# Side-chain changes in a nanobody against a bacterial nucleotidyltransferase domain protein

The target was a bacterial polymerase beta nucleotidyltransferase domain-containing protein: MTKPIHEIQQAYPADVARNLARAVAILKAGGCQEVYLFGSTATGTRHVGSDLDFAVRGCPPHAFFQLLGQLLSELEHPVDLVDLDLSSPFVEALLSSEELVYLG

The starting binder was this nanobody, numbered sequentially along its chain: QLQLVESGGGLVQAGGSLRLSCTASGSIGPVGWFRQGPGKEREFVAVISSDSGDTYYVDSVKGRFTISRDNAKNTLYLQMNSLKSEDTAVYYCAAGDGGGGTKFKYWGKGTRVTVSS

Modelled complex:
């Protein structure tokens, strides 16, 4: 189900790992079925000021912007949130990219 | 390249009201307001969806601030009521590009709001 916190803490710097765990908790409590990381943090090319890029599947209807607002309010890094259930060229490219890292 | 220009900042007494505007040079996706107070990091204030009108506010401004948008004018607004000294900050608007995410790619230069006691 959710990736063990130990694995997250070993894969990422402490501040990043704390924020990833917080984000997963928020998104799962909000009803999202699957939570993924993508972007520079997921690919190991992260620099100072980089976003934490999350992707989700199975979020309840109309919950998306509430969850985005919670992440923006509670995380210590800039945040992007992508709904994988939407049909768009960006989502299609992301799904084909092997960039997604499952978090929970 | 999308450009965002904030306006409407100024000096206001505590308890007063101020309305910020952000005009975009073209069509915009999800948009929000952020602020940076003296000696603080930039923090989230409010966000509004591109089509549904769904909104979310940080707790410290909920009930006092109202975000809205006029898509015909490519303009985002922040109505700020019951202003407090802790609302003193440079306010920035930010916009996504309308892709599959809410990545705030475009940022304005900011407009200063000072709340005096």
């Amino acid at each position: 189900m959710t990736k063990p916190i130990h694995e997250i803490q070993q894969a990422y710097p402490a501040d990043v790992a704390r924020n990833l765990a917080r984000a997963v908790a928020i998104l799962k409590a909000g009803g999202c079925q699957e939570v993924y990381l993508f972007g520079s943090t997921a690919t190991g090319t992260r620099h100072v000021g980089s976003d934490l890029d999350f992707a989700v599947r199975g979020c309840p209807p109309h919950a998306f912007f509430q969850l985005l607002g919670q992440l923006l309010s509670e995380l210590e890094h800039p945040v992007d949130l992508v709904d994988l259930d939407l049909s768009s060229p960006f989502v299609e490219a992301l799904l084909s990219s092997e960039e997604l890292v499952y978090l929970g | 390249q999308l450009q965002l220009v904030e306006s409407g900042g100024g000096l206001v007494q505590a308890g007063g009201s101020l309305r910020l505007s952000c005009t975009a040079s073209g069509s915009i996706g999800p948009v929000g307001w952020f602020r940076q107070g003296p000696g603080k990091e930039r923090e989230f204030v409010a966000v509004i969806s591109s089509d549904s009108g769904d909104t979310y506010y940080v707790d410290s401004v909920k009930g006092r601030f109202t975000i809205s948008r006029d898509n015909a004018k490519n303009t985002l607004y922040l109505q700020m009521n019951s202003l407090k000294s802790e609302d003193t900050a440079v306010y920035y608007c930010a916009a996504g590009d309308g892709g599959g995410g809410t990545k705030f790619k475009y940022w304005g230069k900011g407009t200063r709001v000072t709340v005096s006691s």

All structures and binding outcomes described here came from computation, and none was measured.

1. The first mutant carried D54->P, replacing a binder aspartate that lay against target F65. Predicted binding was weaker, and the mutant could not be placed reliably on the target. Proline removes a charge and restricts the backbone, and either effect may have unsettled the loop beside F65. The starting design remained the parent sequence.

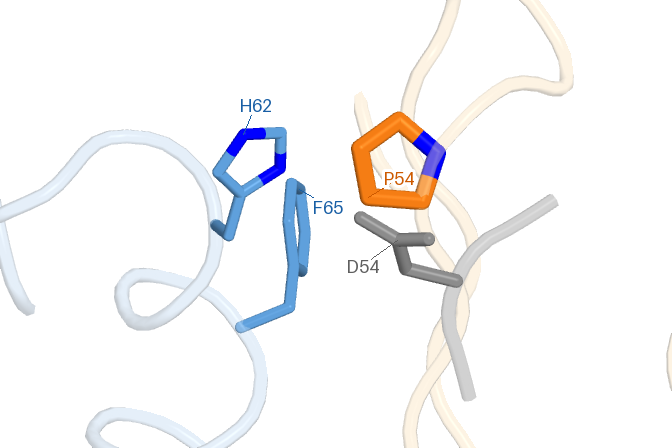
D54->P is shown near target H62 and F65, with the old side chain in gray, the new one in orange and target residues in blue. These views use one predicted model apiece and draw its polar contacts as dashes; a bond that most other predictions lack is treated as absent in the text.

2. D54->H was paired with G100->L, at a binder glycine that only grazed target V82 and F90. Predicted affinity fell, and no dependable arrangement of the complex emerged. Loss of the acid or crowding by leucine could have been responsible. Neither change was kept.

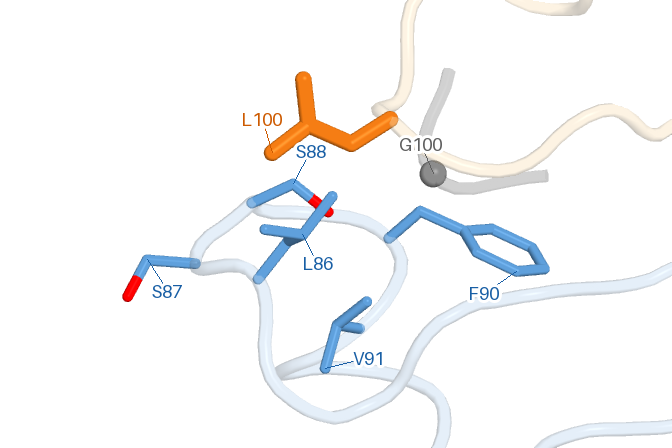
G100->L is shown with target L86, S87, S88, F90 and V91.

3. This mutant combined S49->R, D54->L, Y56->H and K103->N. Binder S49 and D54 had touched target F65, Y56 had covered Q66, G69 and Q70, and K103 had formed a salt bridge with D51 and a backbone hydrogen bond to D80. The combination was predicted to weaken binding and was dropped. Its placement was uncertain, and with both helix packing and a charge pair altered, no single change could be blamed.

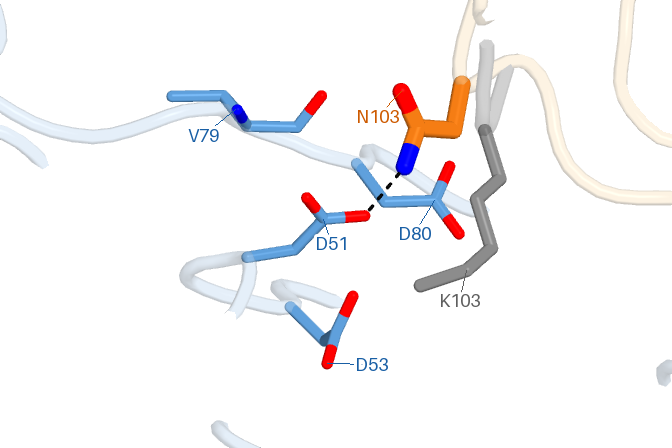
K103->N is shown with target D51, D53, V79 and D80.

4. Y56->L alone replaced the binder ring that rested on target Q66, G69 and Q70. The mutant was expected to be a weaker binder, and the parent sequence stood. No trustworthy contacts were obtained, but a glycine such as G69 leaves a shallow patch on a helix, which a flat ring probably covered better than a branched side chain.

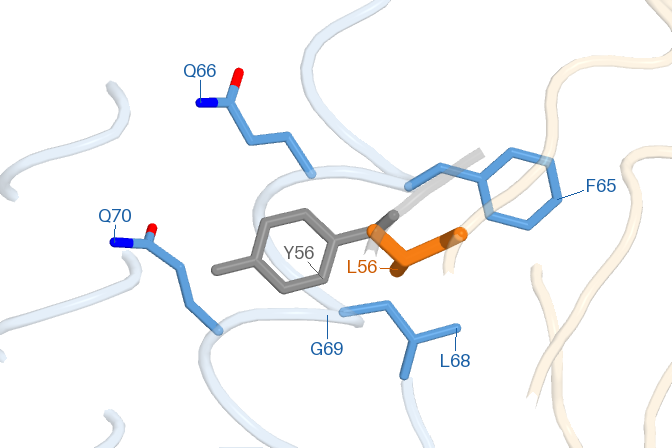
Y56->L is shown against target F65, Q66, L68, G69 and Q70.

5. S50->G altered a binder serine with no lasting target contact, while K103->R replaced the lysine that engaged target D51 and D80. Predicted binding was about the same, so the parent sequence was retained. Arginine formed its salt bridge with D80 instead of D51 and touched F90, and binder G100 gained a backbone hydrogen bond with target D83. However, binder T102 lost its hydrogen bonds to D80, and F104 left target L72. The gains and losses may have cancelled.

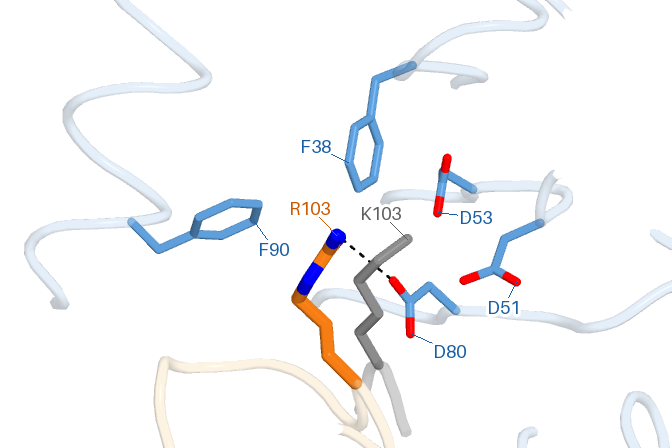
K103->R is shown among target F38, D51, D53, D80 and F90.

6. S49->D, Y56->P, T102->I and F104->V came together. Binder S49, Y56 and F104 had lined the target helix from F65 to L72, while T102 had touched L68 and hydrogen-bonded to D80 and the L81 backbone. Predicted affinity fell, and the mutant, which had no well-defined bound position, was discarded. Isoleucine lacks threonine's hydroxyl, though removal of the aromatic rings could have mattered as much.

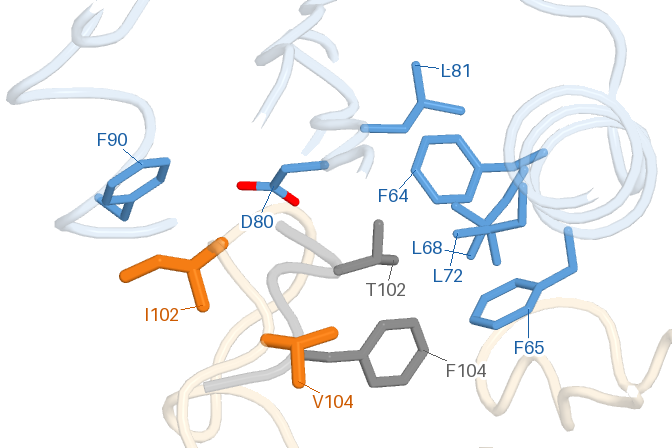
T102->I and F104->V are overlaid on the parent sequence's pose, near target F64, L68, L72, D80 and L81.

7. Y56->T shortened the binder side chain lying over target Q66, G69 and Q70, and K103->D reversed the charge facing D51. The pair was predicted to weaken binding and was not adopted. The bound geometry was unresolved, but an aspartate among target D51, D53 and D80 would probably be repelled, adding to any cost of losing the ring.

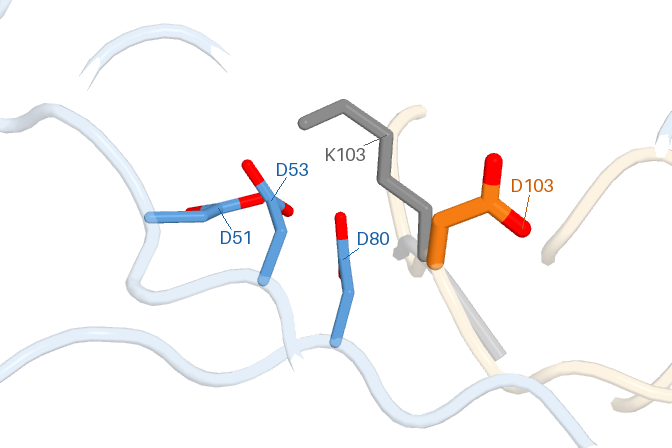
K103->D is shown with target D51, D53 and D80.

8. S49->L enlarged the binder serine touching target F65, and K103->R again replaced the partner of target D51. Predicted binding was weaker, with no reliable placement, and the parent sequence stayed. Since arginine had been tolerated in mutant 5, leucine was the likelier cause, perhaps because there was little room beside F65.

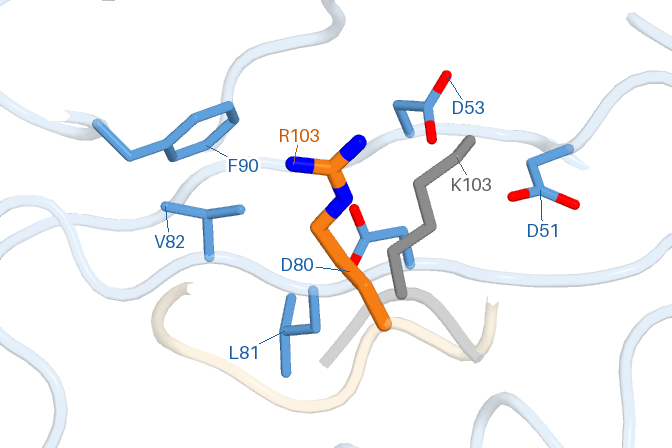
K103->R is overlaid on the parent sequence's pose, near target D51, D53, D80 and F90.

9. S49->N and D54->A each altered a binder residue in contact with target F65. This mutant was expected to be a weaker binder and was set aside. It gave no convincing complex, so crowding by asparagine could not be distinguished from loss of the aspartate.

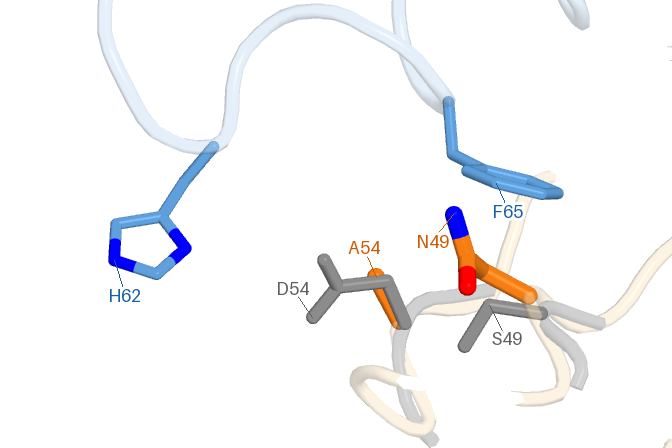
S49->N and D54->A are overlaid on the parent sequence's pose, beside target H62 and F65.

10. D54->E lengthened the binder's acidic side chain at target F65 by one methylene group. Predicted affinity rose, and the mutant became the parent sequence. Glutamate still lay against F65, while binder F44 lost its contact with target G69, so the contacts offered no clear explanation. The longer chain may have fitted the ring better while preserving the charge that the earlier replacements had removed.

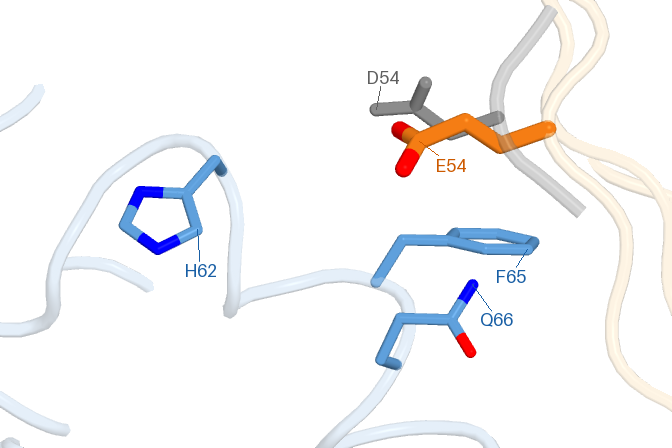
D54->E is shown with target H62, F65 and Q66.

11. The next changes were P30->I, K103->R, F104->L and K105->S. Binder P30 and K105 had made no persistent contact, K103 had engaged target D51 and D80, and F104 had touched L72. Predicted binding was stronger, and all four were carried forward. I30 reached target F65 and L68, and R103 formed salt bridges with D51 and D53 while keeping the backbone bond to D80. Neither L104 nor S105 held a steady contact. The added nonpolar packing and wider charge pairing plausibly outweighed the loss at L72, although no change was isolated.

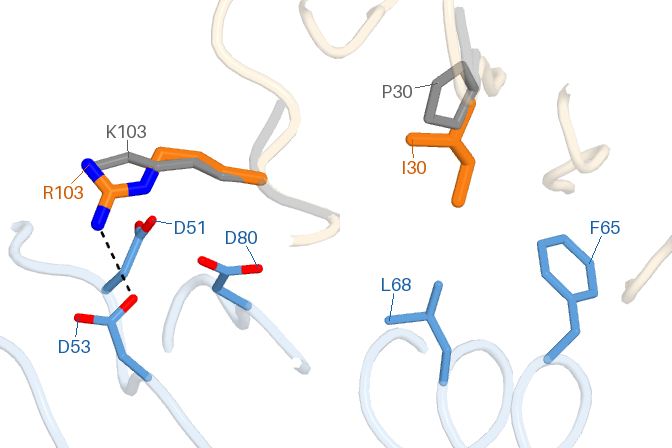
K103->R and P30->I are shown with target D51, D53, F65, L68 and D80.

12. V47->K put a charged side chain where the binder's valine had nestled against target F65 and L72. Predicted affinity fell sharply, and valine was retained. No credible bound arrangement was found. The likely cost was stripping water from lysine's charge in a hydrophobic patch that offered no compensating partner.

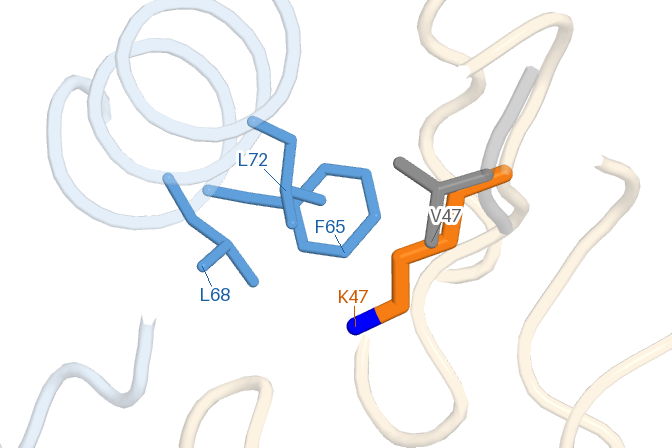
V47->K is overlaid on the parent sequence's pose, beside target F65, L68 and L72.

13. G101->L added a side chain where the binder had only brushed target D80, L81, V82 and F90. The change was predicted to weaken binding and was not kept. Leucine did rest against F90, but binder T102 lost its hydrogen bonds to D80, and binder T55 lost a backbone hydrogen bond to target Q66. Its bulk apparently shifted the binder enough to cost more than the new packing returned.

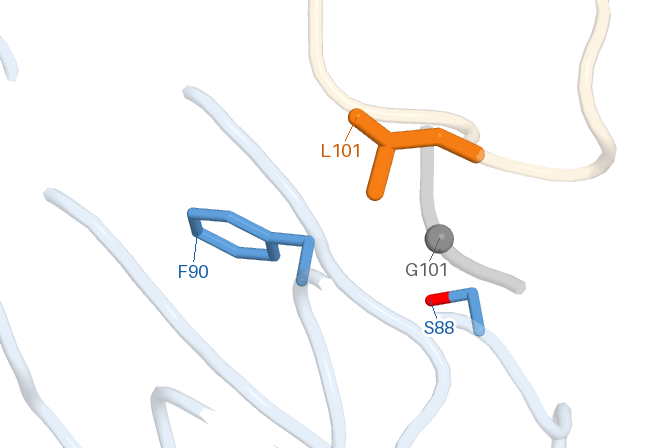
G101->L is shown near target S88 and F90, with the earlier binder overlaid on the new pose.

14. I28->T and G53->S changed binder residues that had no regular contact with the target. The mutant was expected to be a stronger binder and became the parent sequence. Neither new residue engaged the target, and binder I30 eased away from target F65, so the contacts did not account for the gain. An effect on loop shape was possible.

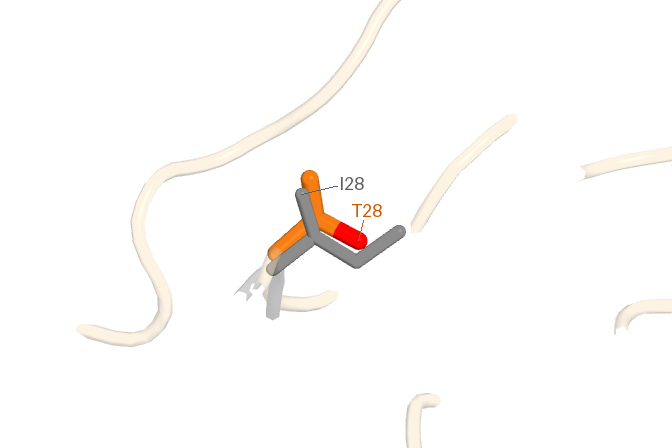
I28->T is shown, with no target residue close enough to be drawn.

15. Y56->T was combined with T102->A. The binder's tyrosine had covered target Q66, G69 and Q70, and its threonine had touched F64 and L68 while hydrogen-bonding to D80 and L81. Predicted binding was far weaker, and the mutant was rejected. T56 touched F65 instead, and A102 lay against L68 but could bond to D80 and L81 only through its backbone. Binder I30, F34 and F44 gained helix contacts, while V47 lost target L72 and T55 lost its bond to Q66. This rearrangement seemingly could not make up for the missing ring and hydroxyl.

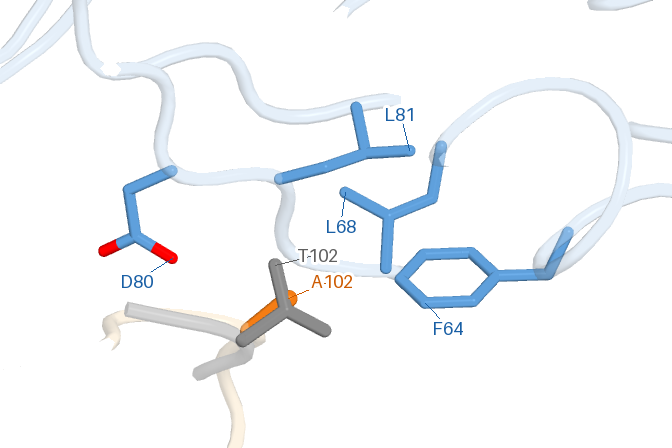
T102->A is shown with target F64, L68, D80 and L81.

16. I30->L, E54->S, D97->P and G98->P were made together. Binder I30 had lightly touched target F65 and L68, E54 had rested on F65, and D97 and G98 had no stable contacts. Predicted affinity fell steeply, the bound position became uncertain, and the parent sequence was kept. Consecutive prolines may have distorted the loop carrying T102 and R103, though losing the acid at position 54 could also have contributed.

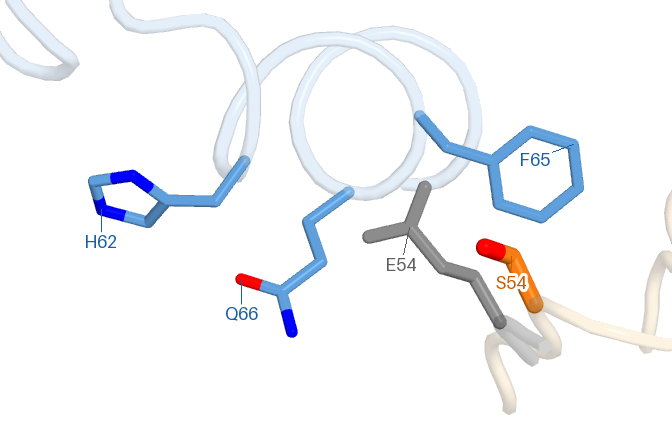
E54->S is shown with target H62, F65 and Q66.

17. G96->N and D97->L altered the same binder loop, at positions without sustained target contact. The pair was predicted to strengthen binding and entered the parent sequence. Neither new side chain settled on the target, but binder I30 regained its packing against target F65. Any benefit was probably indirect, perhaps through the way neighbouring binder loops supported each other.

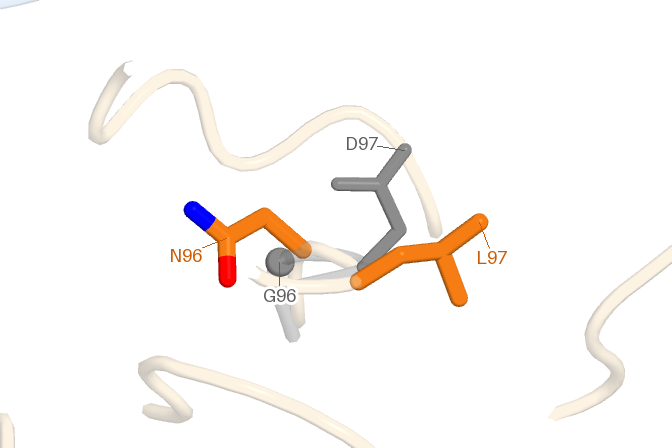
G96->N and D97->L are shown, with no target residue near enough to be drawn.

18. G101->S placed a small polar side chain at the binder glycine that skimmed target D80, L81, V82 and F90. Predicted affinity rose, and the change was kept. Serine hydrogen-bonded to D80 and lay against F90, while the bonds made by binder T102 survived. Unlike leucine in mutant 13, it seemed small enough to join the polar network without displacing it.

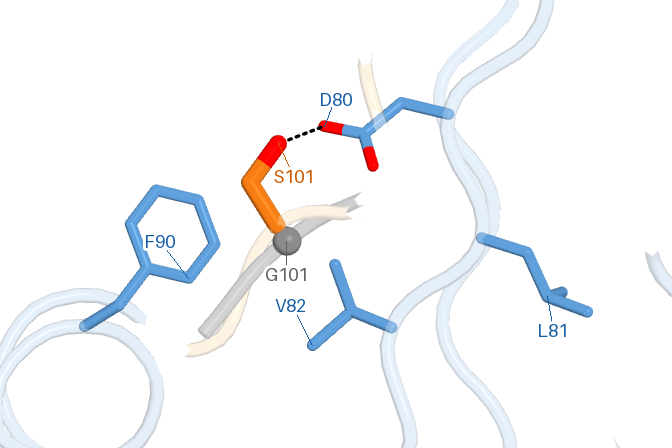
G101->S is shown with target D80, L81, V82 and F90.

Mutant 18 was the best design overall and was expected to be a far stronger binder than the starting nanobody, with a confidently modelled interface. It carried I28->T, P30->I, G53->S, D54->E, G96->N, D97->L, G101->S, K103->R, F104->L and K105->S.

Its sequence was: QLQLVESGGGLVQAGGSLRLSCTASGSTGIVGWFRQGPGKEREFVAVISSDSSETYYVDSVKGRFTISRDNAKNTLYLQMNSLKSEDTAVYYCAANLGGGSTRLSYWGKGTRVTVSS

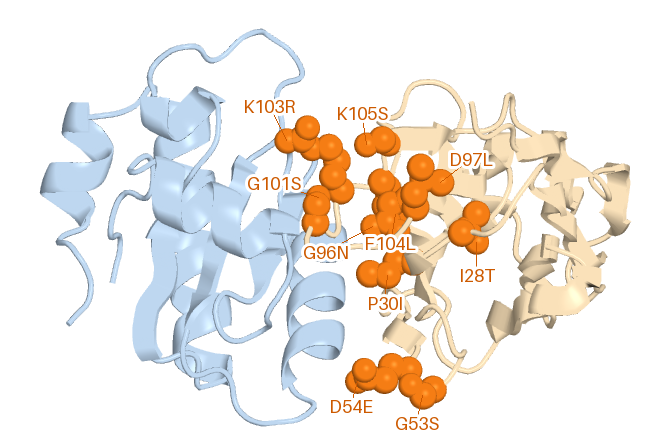
The whole final complex is shown with the target in pale blue, the binder in pale orange and the side chains that differ from the start as orange spheres.

The predictions favored a binder that covered two adjoining target surfaces. On the helix bearing F65, G69 and L72, they favored nonpolar side chains at binder positions 30, 44 and 47, and tyrosine at 56. Beside F65, glutamate did best at position 54. Small serine appeared to suit position 49, although it was never changed alone.

Along the target strand bearing D80 and L81, the predictions favored small hydroxyl-bearing residues, serine at binder position 101 and threonine at 102. These were followed by a positive side chain at 103, where arginine could reach target D51 and D53. Changes outside the contact surface also improved predicted binding, for reasons that remained unclear.

Single changes argued most strongly against lysine at binder position 47, and also against proline at 54 and leucine at 56 or 101. Combined changes suggested, less directly, avoiding larger residues at 49, loss of the hydroxyl at 102, an acid at 103, and consecutive prolines at 97 and 98.